# Editing an antibody Fv against a bacterial peptidase-domain protein

Target, a bacterial peptidase S24/S26A/S26B/S26C domain-containing protein: MKPARLSLNLPLVGNVAAGFPSPAEEELRDTISFDEYLVNNRASSFVLSVTGDSMIGEGIKEKDLVIVERVREPKNGDIILAEVDGRWTMKYFHKKGKKITLEAANPKYPPITPQEELRIAGVITAVVRKYHK

Starting Fv: VH: EVQLVQSGAEVKKPGESLKISCKGSGYDFDDDKIGWVRQMPGKGLEWMGYIAPYNSKTRYSEKFKVQVTISADKSISTAYLQWSSLKASDTAMYYCARDLYESTRSIGFDVWGQGTLVTVSS VL: DIVMTQTPLSLSVTPGQPASISCRSSQSVDRGFIPGLLHWYLQKPGQSPQLLIYEASYRFSGVPDRFSGSGSGTDFTLKISRVEAEDVGVYYCMQNSERPYTFGQGTKVEIK

Predicted structure:
Amino acid sequence: MKPARLSLNLPLVGNVAAGFPSPAEEELRDTISFDEYLVNNRASSFVLSVTGDSMIGEGIKEKDLVIVERVREPKNGDIILAEVDGRWTMKYFHKKGKKITLEAANPKYPPITPQEELRIAGVITAVVRKYHK
Amino acid sequence: EVQLVQSGAEVKKPGESLKISCKGSGYDFDDDKIGWVRQMPGKGLEWMGYIAPYNSKTRYSEKFKVQVTISADKSISTAYLQWSSLKASDTAMYYCARDLYESTRSIGFDVWGQGTLVTVSS
Amino acid sequence: DIVMTQTPLSLSVTPGQPASISCRSSQSVDRGFIPGLLHWYLQKPGQSPQLLIYEASYRFSGVPDRFSGSGSGTDFTLKISRVEAEDVGVYYCMQNSERPYTFGQGTKVEIK
Repeated sequence: MKPARLSLNLPLVGNVAAGFPSPAEEELRDTISFDEYLVNNRASSFVLSVTGDSMIGEGIKEKDLVIVERVREPKNGDIILAEVDGRWTMKYFHKKGKKITLEAANPKYPPITPQEELRIAGVITAVVRKYHK
Repeated sequence: EVQLVQSGAEVKKPGESLKISCKGSGYDFDDDKIGWVRQMPGKGLEWMGYIAPYNSKTRYSEKFKVQVTISADKSISTAYLQWSSLKASDTAMYYCARDLYESTRSIGFDVWGQGTLVTVSS
Repeated sequence: DIVMTQTPLSLSVTPGQPASISCRSSQSVDRGFIPGLLHWYLQKPGQSPQLLIYEASYRFSGVPDRFSGSGSGTDFTLKISRVEAEDVGVYYCMQNSERPYTFGQGTKVEIK
């Protein structure tokens, strides 16, 4: 018999406006487990800590955690984790015909095109940032 | 249908030059690397190197780096393996193979040529 | 260079019986966050090699489901659940994690 898996379920109690204050709406009985919410396929997913600022325009900052899911094929606009000509990077994926272009979410970094080798580890499916220890 | 068709068998003498070919069809030749693999008589497989036809970048196993030249002519979808001066120890079967990488998977050598037997003897 | 060591080097199998081939690498054949860049090939007598399994465990298109691959890190196994006469030949593992790409010595499989 396998051990039972324990989940933390938290109530999803409504919405709140980030701009002008508004009354919060309380919704009945929805719950959320972050393990289930954030992870689509546990067997093919892993977590990394972010370094650098190439994706700052997507709201991904240094020391964020990202969840990476191994997928058969990225879609255009996905954020991928890839080794490009020997260097690991996190970028937007764009493919037109056979040409692949990788773009930062930061104007400081120009688009890059793989010259020899592209190895895609997976697609970023979630960002997790903790504000208090 | 993806195919790699190699040039025919060669019988040569030591010191002669040789260039053998590998013609790809059924796919866009620029898309994938072409690797060369040696099999000495009665022995296993040895990776010699590859060429990426789209930018002509080559990489060699150190064992073969000064022994052979790998090249390609993408206008005719053909990769080449070339010796400037053959030795008797170059007697072997030589295969070309397509090195396929698809999305997040390394497929490896999915299509192989039929092989070119090179015999070098006095 | 990564050394790939196959065991056994020769295997004689009664038709319909299982066969198992081991491949060990001298170092991990993962590439950064991409695990198991280890592939299996069959070279039938008088033929070119053909791909069976890629990335340790994925069956290539058209390969019968009696072939399966497993393993991680440095220790990998190819299994044939029921050996048939057409499975005769030399089996090779190969890594393309790091250049130079390297093959195992080969495992010759024969029908008993």

Binder residues carry H: (heavy chain) or L: (light chain), and target residues have no prefix. Numbering is sequential along each chain. All structures and binding effects here are computed, not measured.

The site combines a hydrophobic strand surface (Phe46, Leu48, Leu81, Trp88), an acidic loop (Glu116, Glu117), the following strand (Leu118 to Ala121) and the loop from Arg70 to Pro74. Each design edits the parent sequence, meaning the best so far, initially the starting Fv.

## H:Asp31→Trp/H:Arg59→Asn/L:Arg31→Ser

This variant is predicted to lose affinity. The edits remove the salt bridges from H:Arg59 to Glu116 and from L:Arg31 to Glu83, and replace the aspartate beside Lys98. No reliable pose emerges, so lost charge pairing is only a plausible cause.

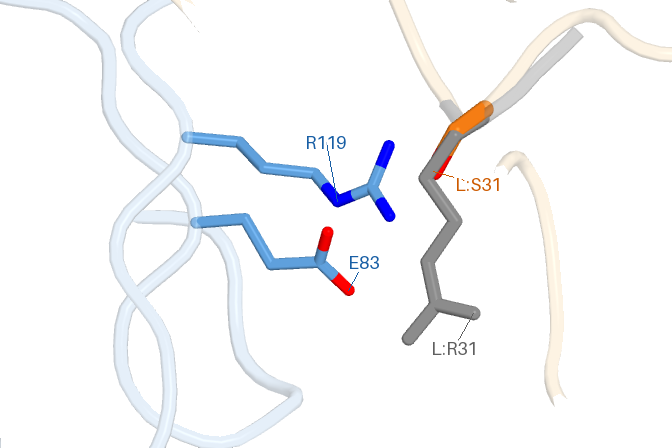
L:Arg31→Ser near Glu83 and Arg119, with the old side chain gray, the new one orange and target residues blue. Throughout, dashed lines are the polar contacts of just the one model drawn; the text follows the consensus of the predictions, so the two can differ.

## H:Tyr50→His/L:Arg31→Glu/L:Gly32→Tyr

This mutant is expected to bind less avidly than the parent sequence. In the parent, H:Tyr50 hydrogen-bonds to Glu116, L:Arg31 pairs with Glu83 and L:Gly32 grazes Trp88. The new contacts are uncertain, but a glutamate facing Glu83 could turn attraction into repulsion.

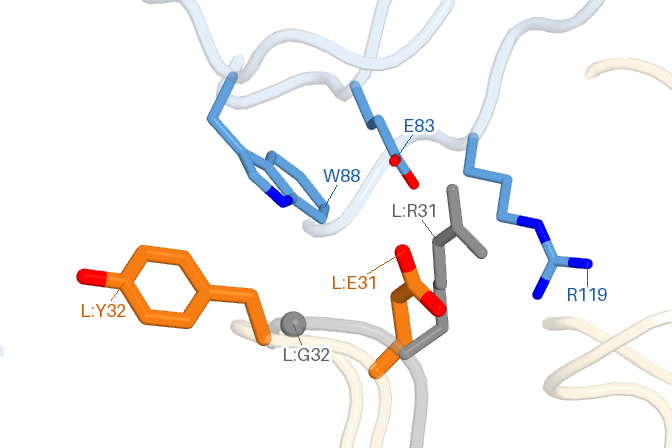
L:Arg31→Glu/L:Gly32→Tyr with Glu83, Trp88 and Arg119.

## H:Asp31→Pro/L:Phe33→Ser/L:Pro35→Ile

The modelled complex is about as tight as that of the parent sequence, which stays. L:Phe33 covers Phe46, Leu48, Leu81 and Trp88, whereas serine reaches only Phe46 and loses the backbone bond to Arg70. H:Pro31 leaves Lys98, and L:Ile35 only brushes Arg70. New heavy-chain packing against Gln115 and Glu116 may compensate.

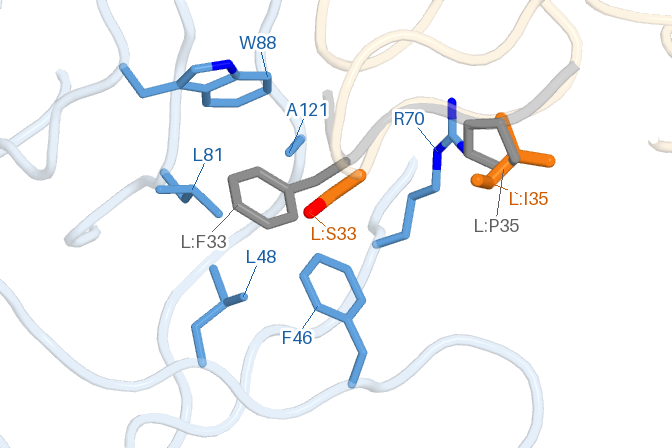
L:Phe33→Ser/L:Pro35→Ile with Phe46, Leu48, Arg70, Leu81 and Trp88.

## H:Lys33→Pro/H:Arg105→Lys/L:Asn96→Phe

Predicted affinity stands below that of the parent sequence. Proline cannot replace the salt bridge from H:Lys33 to Glu117 and may distort CDR-H1. In the parent, H:Arg105 has no stable contact and L:Asn96 bonds to Arg119 through its backbone. The variant's placement is unresolved.

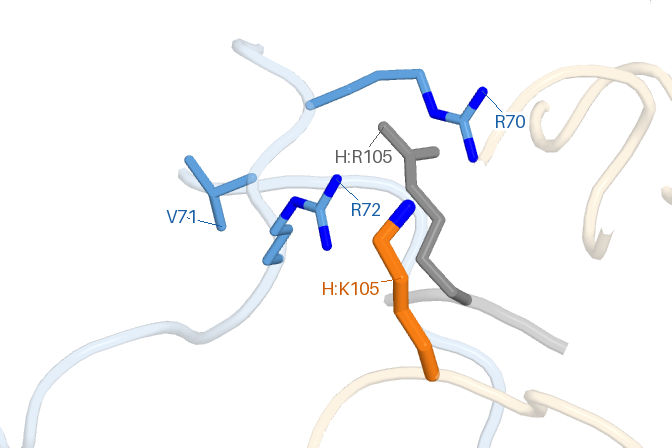
H:Arg105→Lys with Arg70, Val71 and Arg72.

## H:Thr104→Tyr/L:Phe33→Val/L:Leu37→Asp

This design is a computed regression from the parent sequence, with no dependable geometry. Tyrosine may crowd the space that H:Thr104 occupies against Pro74 and Ile120. Valine offers the hydrophobic patch less surface, and aspartate puts a charge where leucine skims Arg119.

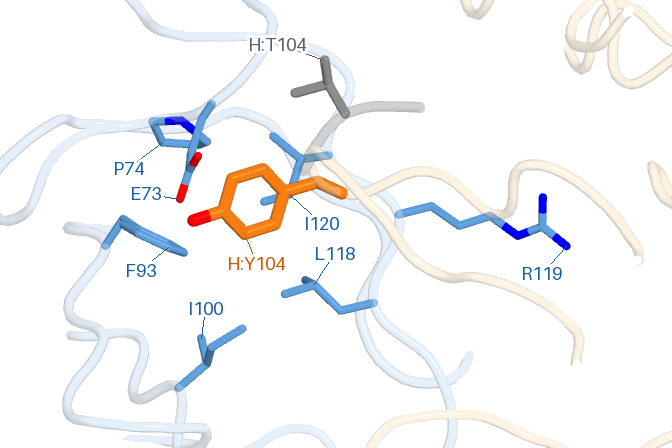
H:Thr104→Tyr, laid onto the parent's pose, with Glu73, Pro74 and Ile120.

## H:Thr104→Asp/L:Gly32→Ser/L:Ser97→Gly

The variant's predicted affinity decreases. The original light-chain residues make only glancing contact, while H:Thr104 rests against Pro74 and Ile120. Burying a carboxylate on those nonpolar residues is probably costly, though the new arrangement is unclear.

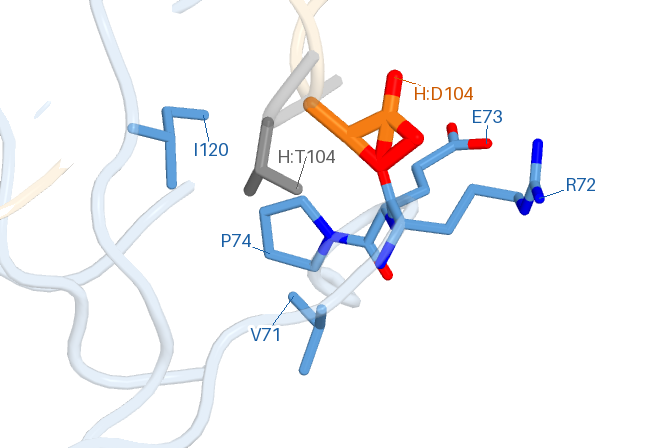
H:Thr104→Asp with Val71 to Pro74 and Ile120.

## H:Ser103→Arg/H:Thr104→Val/L:Ile34→Asn

This variant is predicted to lose affinity and cannot be placed reliably. Polar asparagine may suit Trp88, Ile120 and Ala121 less well than L:Ile34 does, and arginine adds bulk where H:Ser103 grazes Pro74. The effect of the neighbouring valine cannot be separated from theirs.

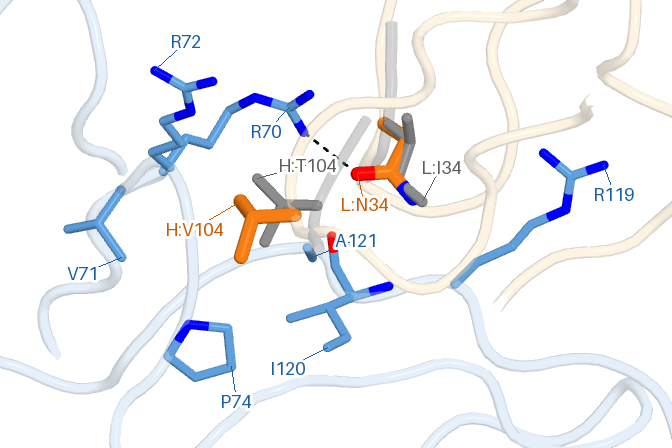
H:Thr104→Val/L:Ile34→Asn with Arg70, Pro74, Arg119, Ile120 and Ala121.

## L:Phe33→Glu/L:Ile34→Val/L:Asn96→Tyr

This mutant is expected to bind less avidly than the parent sequence. Glutamate brings charge to the hydrophobic patch, valine shortens the side chain against Trp88, and tyrosine adds bulk near Arg119. Without a settled pose, any of these could be responsible.

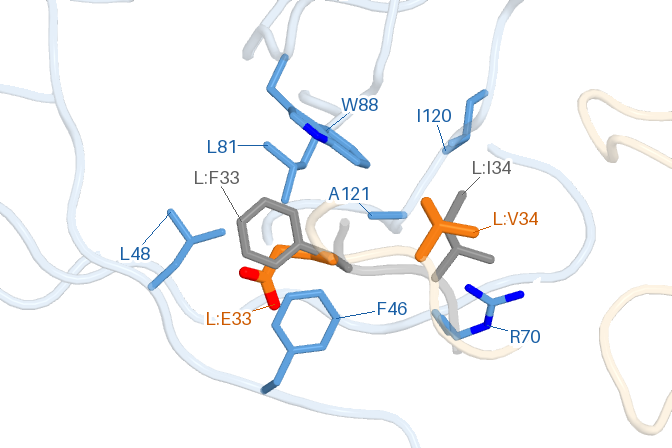
L:Phe33→Glu/L:Ile34→Val with Phe46, Leu48, Leu81, Trp88 and Ile120.

## H:Lys33→His/H:Lys57→Ile/H:Thr104→Val

The modelled complex is tighter than that of the parent sequence, and these edits carry forward. H:Val104 keeps threonine's contacts with Pro74 and Ile120, adds Val71, Arg72 and Glu73, and bonds to Arg70 through its backbone. Swapping a hydroxyl for a methyl may help seat CDR-H3.

H:His33 trades the Glu117 salt bridge for a hydrogen bond to the Glu116 backbone, while H:Ile57 still lies against Glu116. H:Asp28 and H:Asp30 gain salt bridges to Lys98. The credit belongs to the combination.

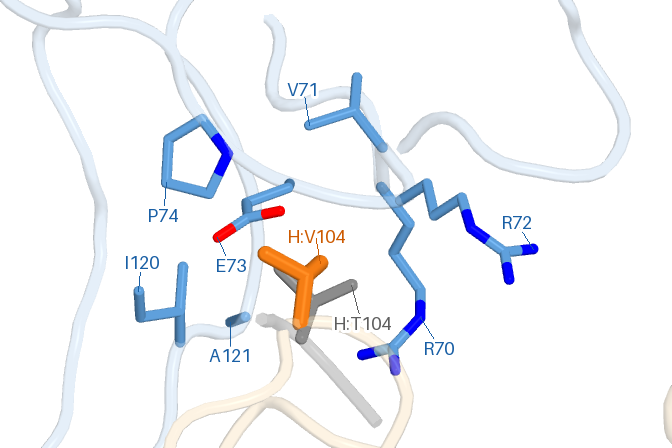
H:Thr104→Val with Arg70 to Pro74 and Ile120.

## L:Glu55→Gln/L:Asn96→Asp/L:Tyr101→Glu

Predicted affinity stands below that of the new parent sequence. Glutamine lacks the charge that pairs L:Glu55 with Arg70. The added acids replace residues near Arg119, where Glu117 might repel them, although their positions are uncertain.

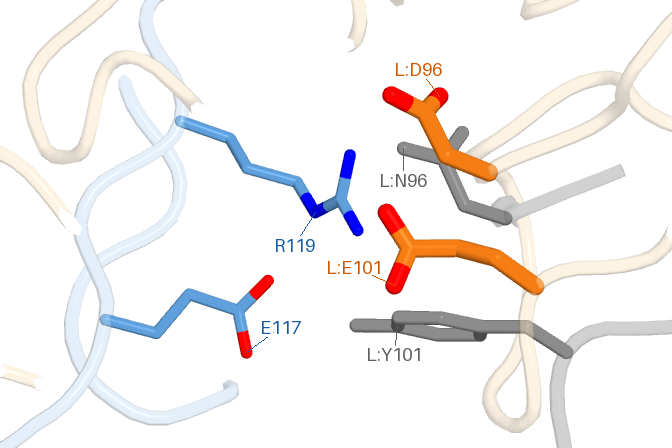
L:Asn96→Asp/L:Tyr101→Glu with Glu117 and Arg119.

## H:Asp31→Asn/H:Tyr101→Asp/L:Leu37→Trp

This design is a large computed regression, with no trustworthy pose. H:Tyr101 lies against Glu116, Glu117 and Leu118, so aspartate probably sacrifices ring packing and adds repulsion. The other positions touch the target only lightly, though tryptophan could introduce crowding.

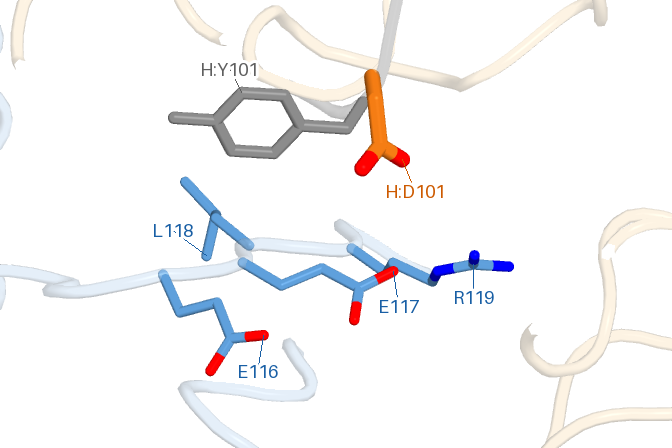
H:Tyr101→Asp with Glu116 to Arg119.

## L:Phe60→Tyr

Predicted affinity is roughly maintained, and the edit is not kept. Neither ring makes lasting target contact from this CDR-L2 position. L:Phe33 regains its backbone bond to Arg70 without evident benefit.

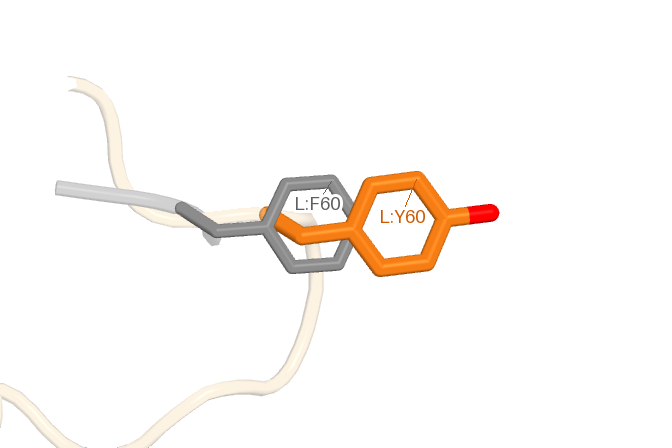
L:Phe60→Tyr, with no target residue close enough to draw.

## H:Asp28→Tyr/L:Arg31→Ile/L:Phe33→Trp

This variant is predicted to lose a great deal of affinity. The edits remove the salt bridges from H:Asp28 to Lys98 and from L:Arg31 to Glu83, and enlarge the ring on the hydrophobic patch. Lost pairing and crowding are both plausible, but the binding mode is undetermined.

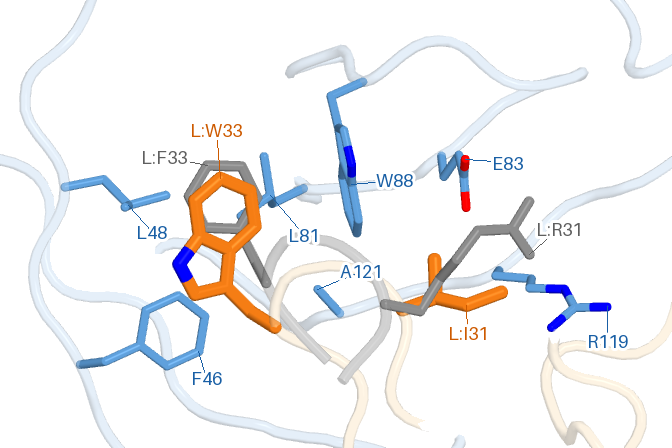
L:Arg31→Ile/L:Phe33→Trp with Phe46, Leu48, Leu81, Glu83 and Trp88.

## H:Tyr54→Arg/H:Arg105→Tyr/L:Asn96→Phe

This mutant is expected to bind more avidly than the parent sequence, and replaces it. H:Arg105 sits against the like-charged Arg70, whereas tyrosine lies along Arg70, Val71 and Arg72, plausibly exchanging repulsion for packing. L:Phe96 keeps the backbone bond to Arg119, and neither H:Tyr54 nor H:Arg54 holds a contact. The combination gains despite losing the Lys98 salt bridges.

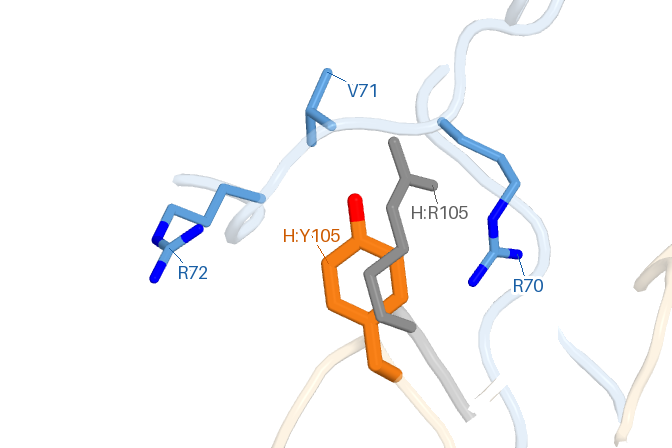
H:Arg105→Tyr with Arg70, Val71 and Arg72.

## H:Val104→Pro/L:Gly32→Pro/L:Phe96→Asn

The modelled complex is looser than that of the parent sequence. H:Pro104 retains Glu73 and Pro74 but loses Arg72 and Ile120, which may outweigh the new packing of L:Pro32 against Trp88. L:Asn96 preserves the backbone bond to Arg119. Elsewhere, L:Arg31 loses its salt bridge to Glu117, and L:Tyr101 its hydrogen bond to Arg119.

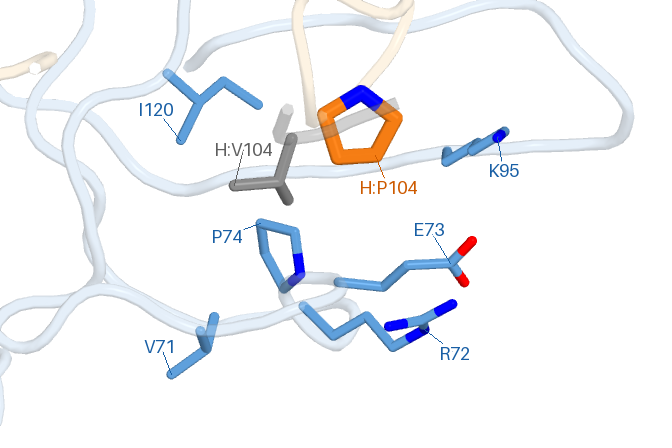
H:Val104→Pro with Val71 to Pro74, Lys95 and Ile120.

## H:Asp99→Ser

Predicted affinity stands above that of the parent sequence, and the edit is kept. Neither residue steadily touches the target, so the effect appears indirect. H:Tyr101 gains contact with Pro114 and a backbone-to-backbone bond with Leu118, and H:His33 meets Glu117. The light-chain salt bridges to Glu117 lapse, as does the contact of H:Val104 with Glu73. Removing the charge may reshape CDR-H3 or ease its approach to the acidic loop.

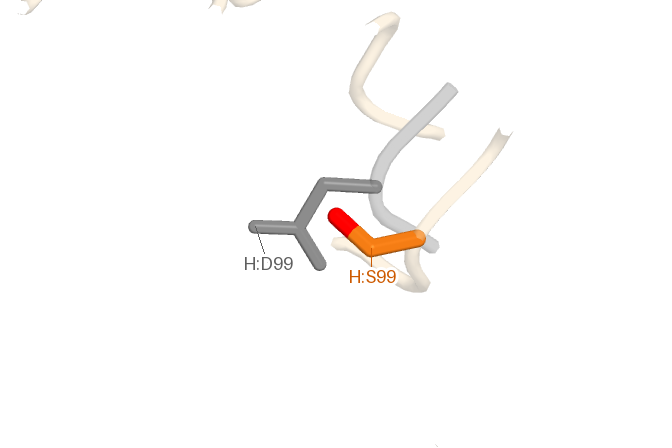
H:Asp99→Ser, with no target residue close enough to draw.

## H:Ala52→Phe/H:Ser106→Trp

This design is a computed improvement on the parent sequence, and both edits stay. H:Phe52 reaches Gln115, where alanine has no stable contact. H:Trp106 lies against Glu117 and Arg119, where serine only brushes Arg119. The rings probably fill unused space, though their contributions are not isolated. L:Arg31 also recovers its salt bridge to Glu117.

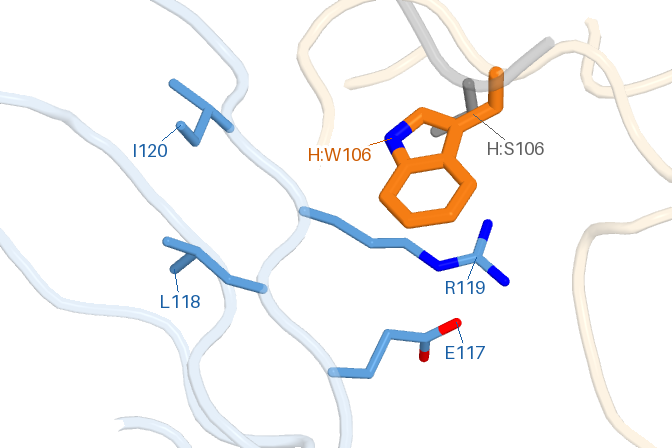
H:Ser106→Trp with Glu117 to Ile120.

## The resulting Fv

This last design is the best overall, with a confidently modelled interface and far better predicted binding than the start. It carries H:Lys33→His, H:Ala52→Phe, H:Tyr54→Arg, H:Lys57→Ile, H:Asp99→Ser, H:Thr104→Val, H:Arg105→Tyr, H:Ser106→Trp and L:Asn96→Phe.

Final Fv: VH: EVQLVQSGAEVKKPGESLKISCKGSGYDFDDDHIGWVRQMPGKGLEWMGYIFPRNSITRYSEKFKVQVTISADKSISTAYLQWSSLKASDTAMYYCARSLYESVYWIGFDVWGQGTLVTVSS VL: DIVMTQTPLSLSVTPGQPASISCRSSQSVDRGFIPGLLHWYLQKPGQSPQLLIYEASYRFSGVPDRFSGSGSGTDFTLKISRVEAEDVGVYYCMQFSERPYTFGQGTKVEIK

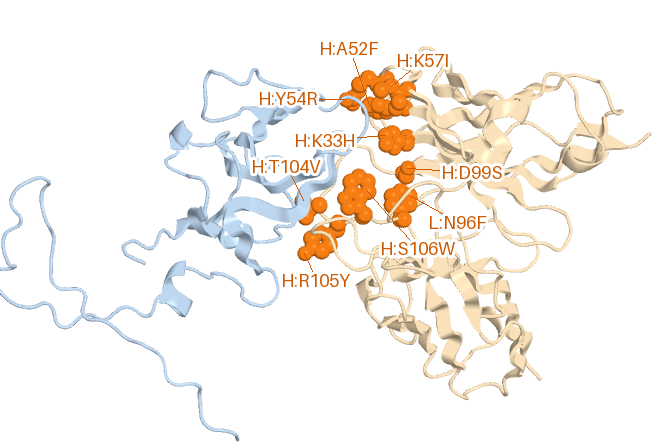
The final complex, with the target pale blue, the binder pale orange and side chains that differ from the start as orange spheres.

## What this target wants

The predictions favor a CDR-H3 that pairs with the target's strand, through the backbones of H:Tyr101 and H:Ser103, and surrounds it with uncharged packing. They favor aromatics at H:101, H:105 and H:106, compact nonpolar valine at H:104, and serine over aspartate at H:99. Only that serine's benefit is shown by a single edit.

Around this core, the favored design matches charges: H:Arg59 and L:Arg99 meet Glu116, L:Arg31 meets Glu83 and Glu117, L:Glu55 meets Arg70, H:Glu102 meets Lys95 and H:Asp30 meets Lys98. H:His33 and H:Tyr50 hydrogen-bond to Glu116, while nonpolar H:Phe52 and H:Ile57 cover Gln115. L:Phe33 and L:Ile34 occupy the hydrophobic patch, although serine at L:33 is tolerated in one combination.

On the evidence of combined edits, the predictions disfavor replacing L:Arg31, putting acids on nonpolar surfaces or beside Glu116 and Glu117, keeping a positive charge against Arg70, and placing tyrosine or proline at H:104.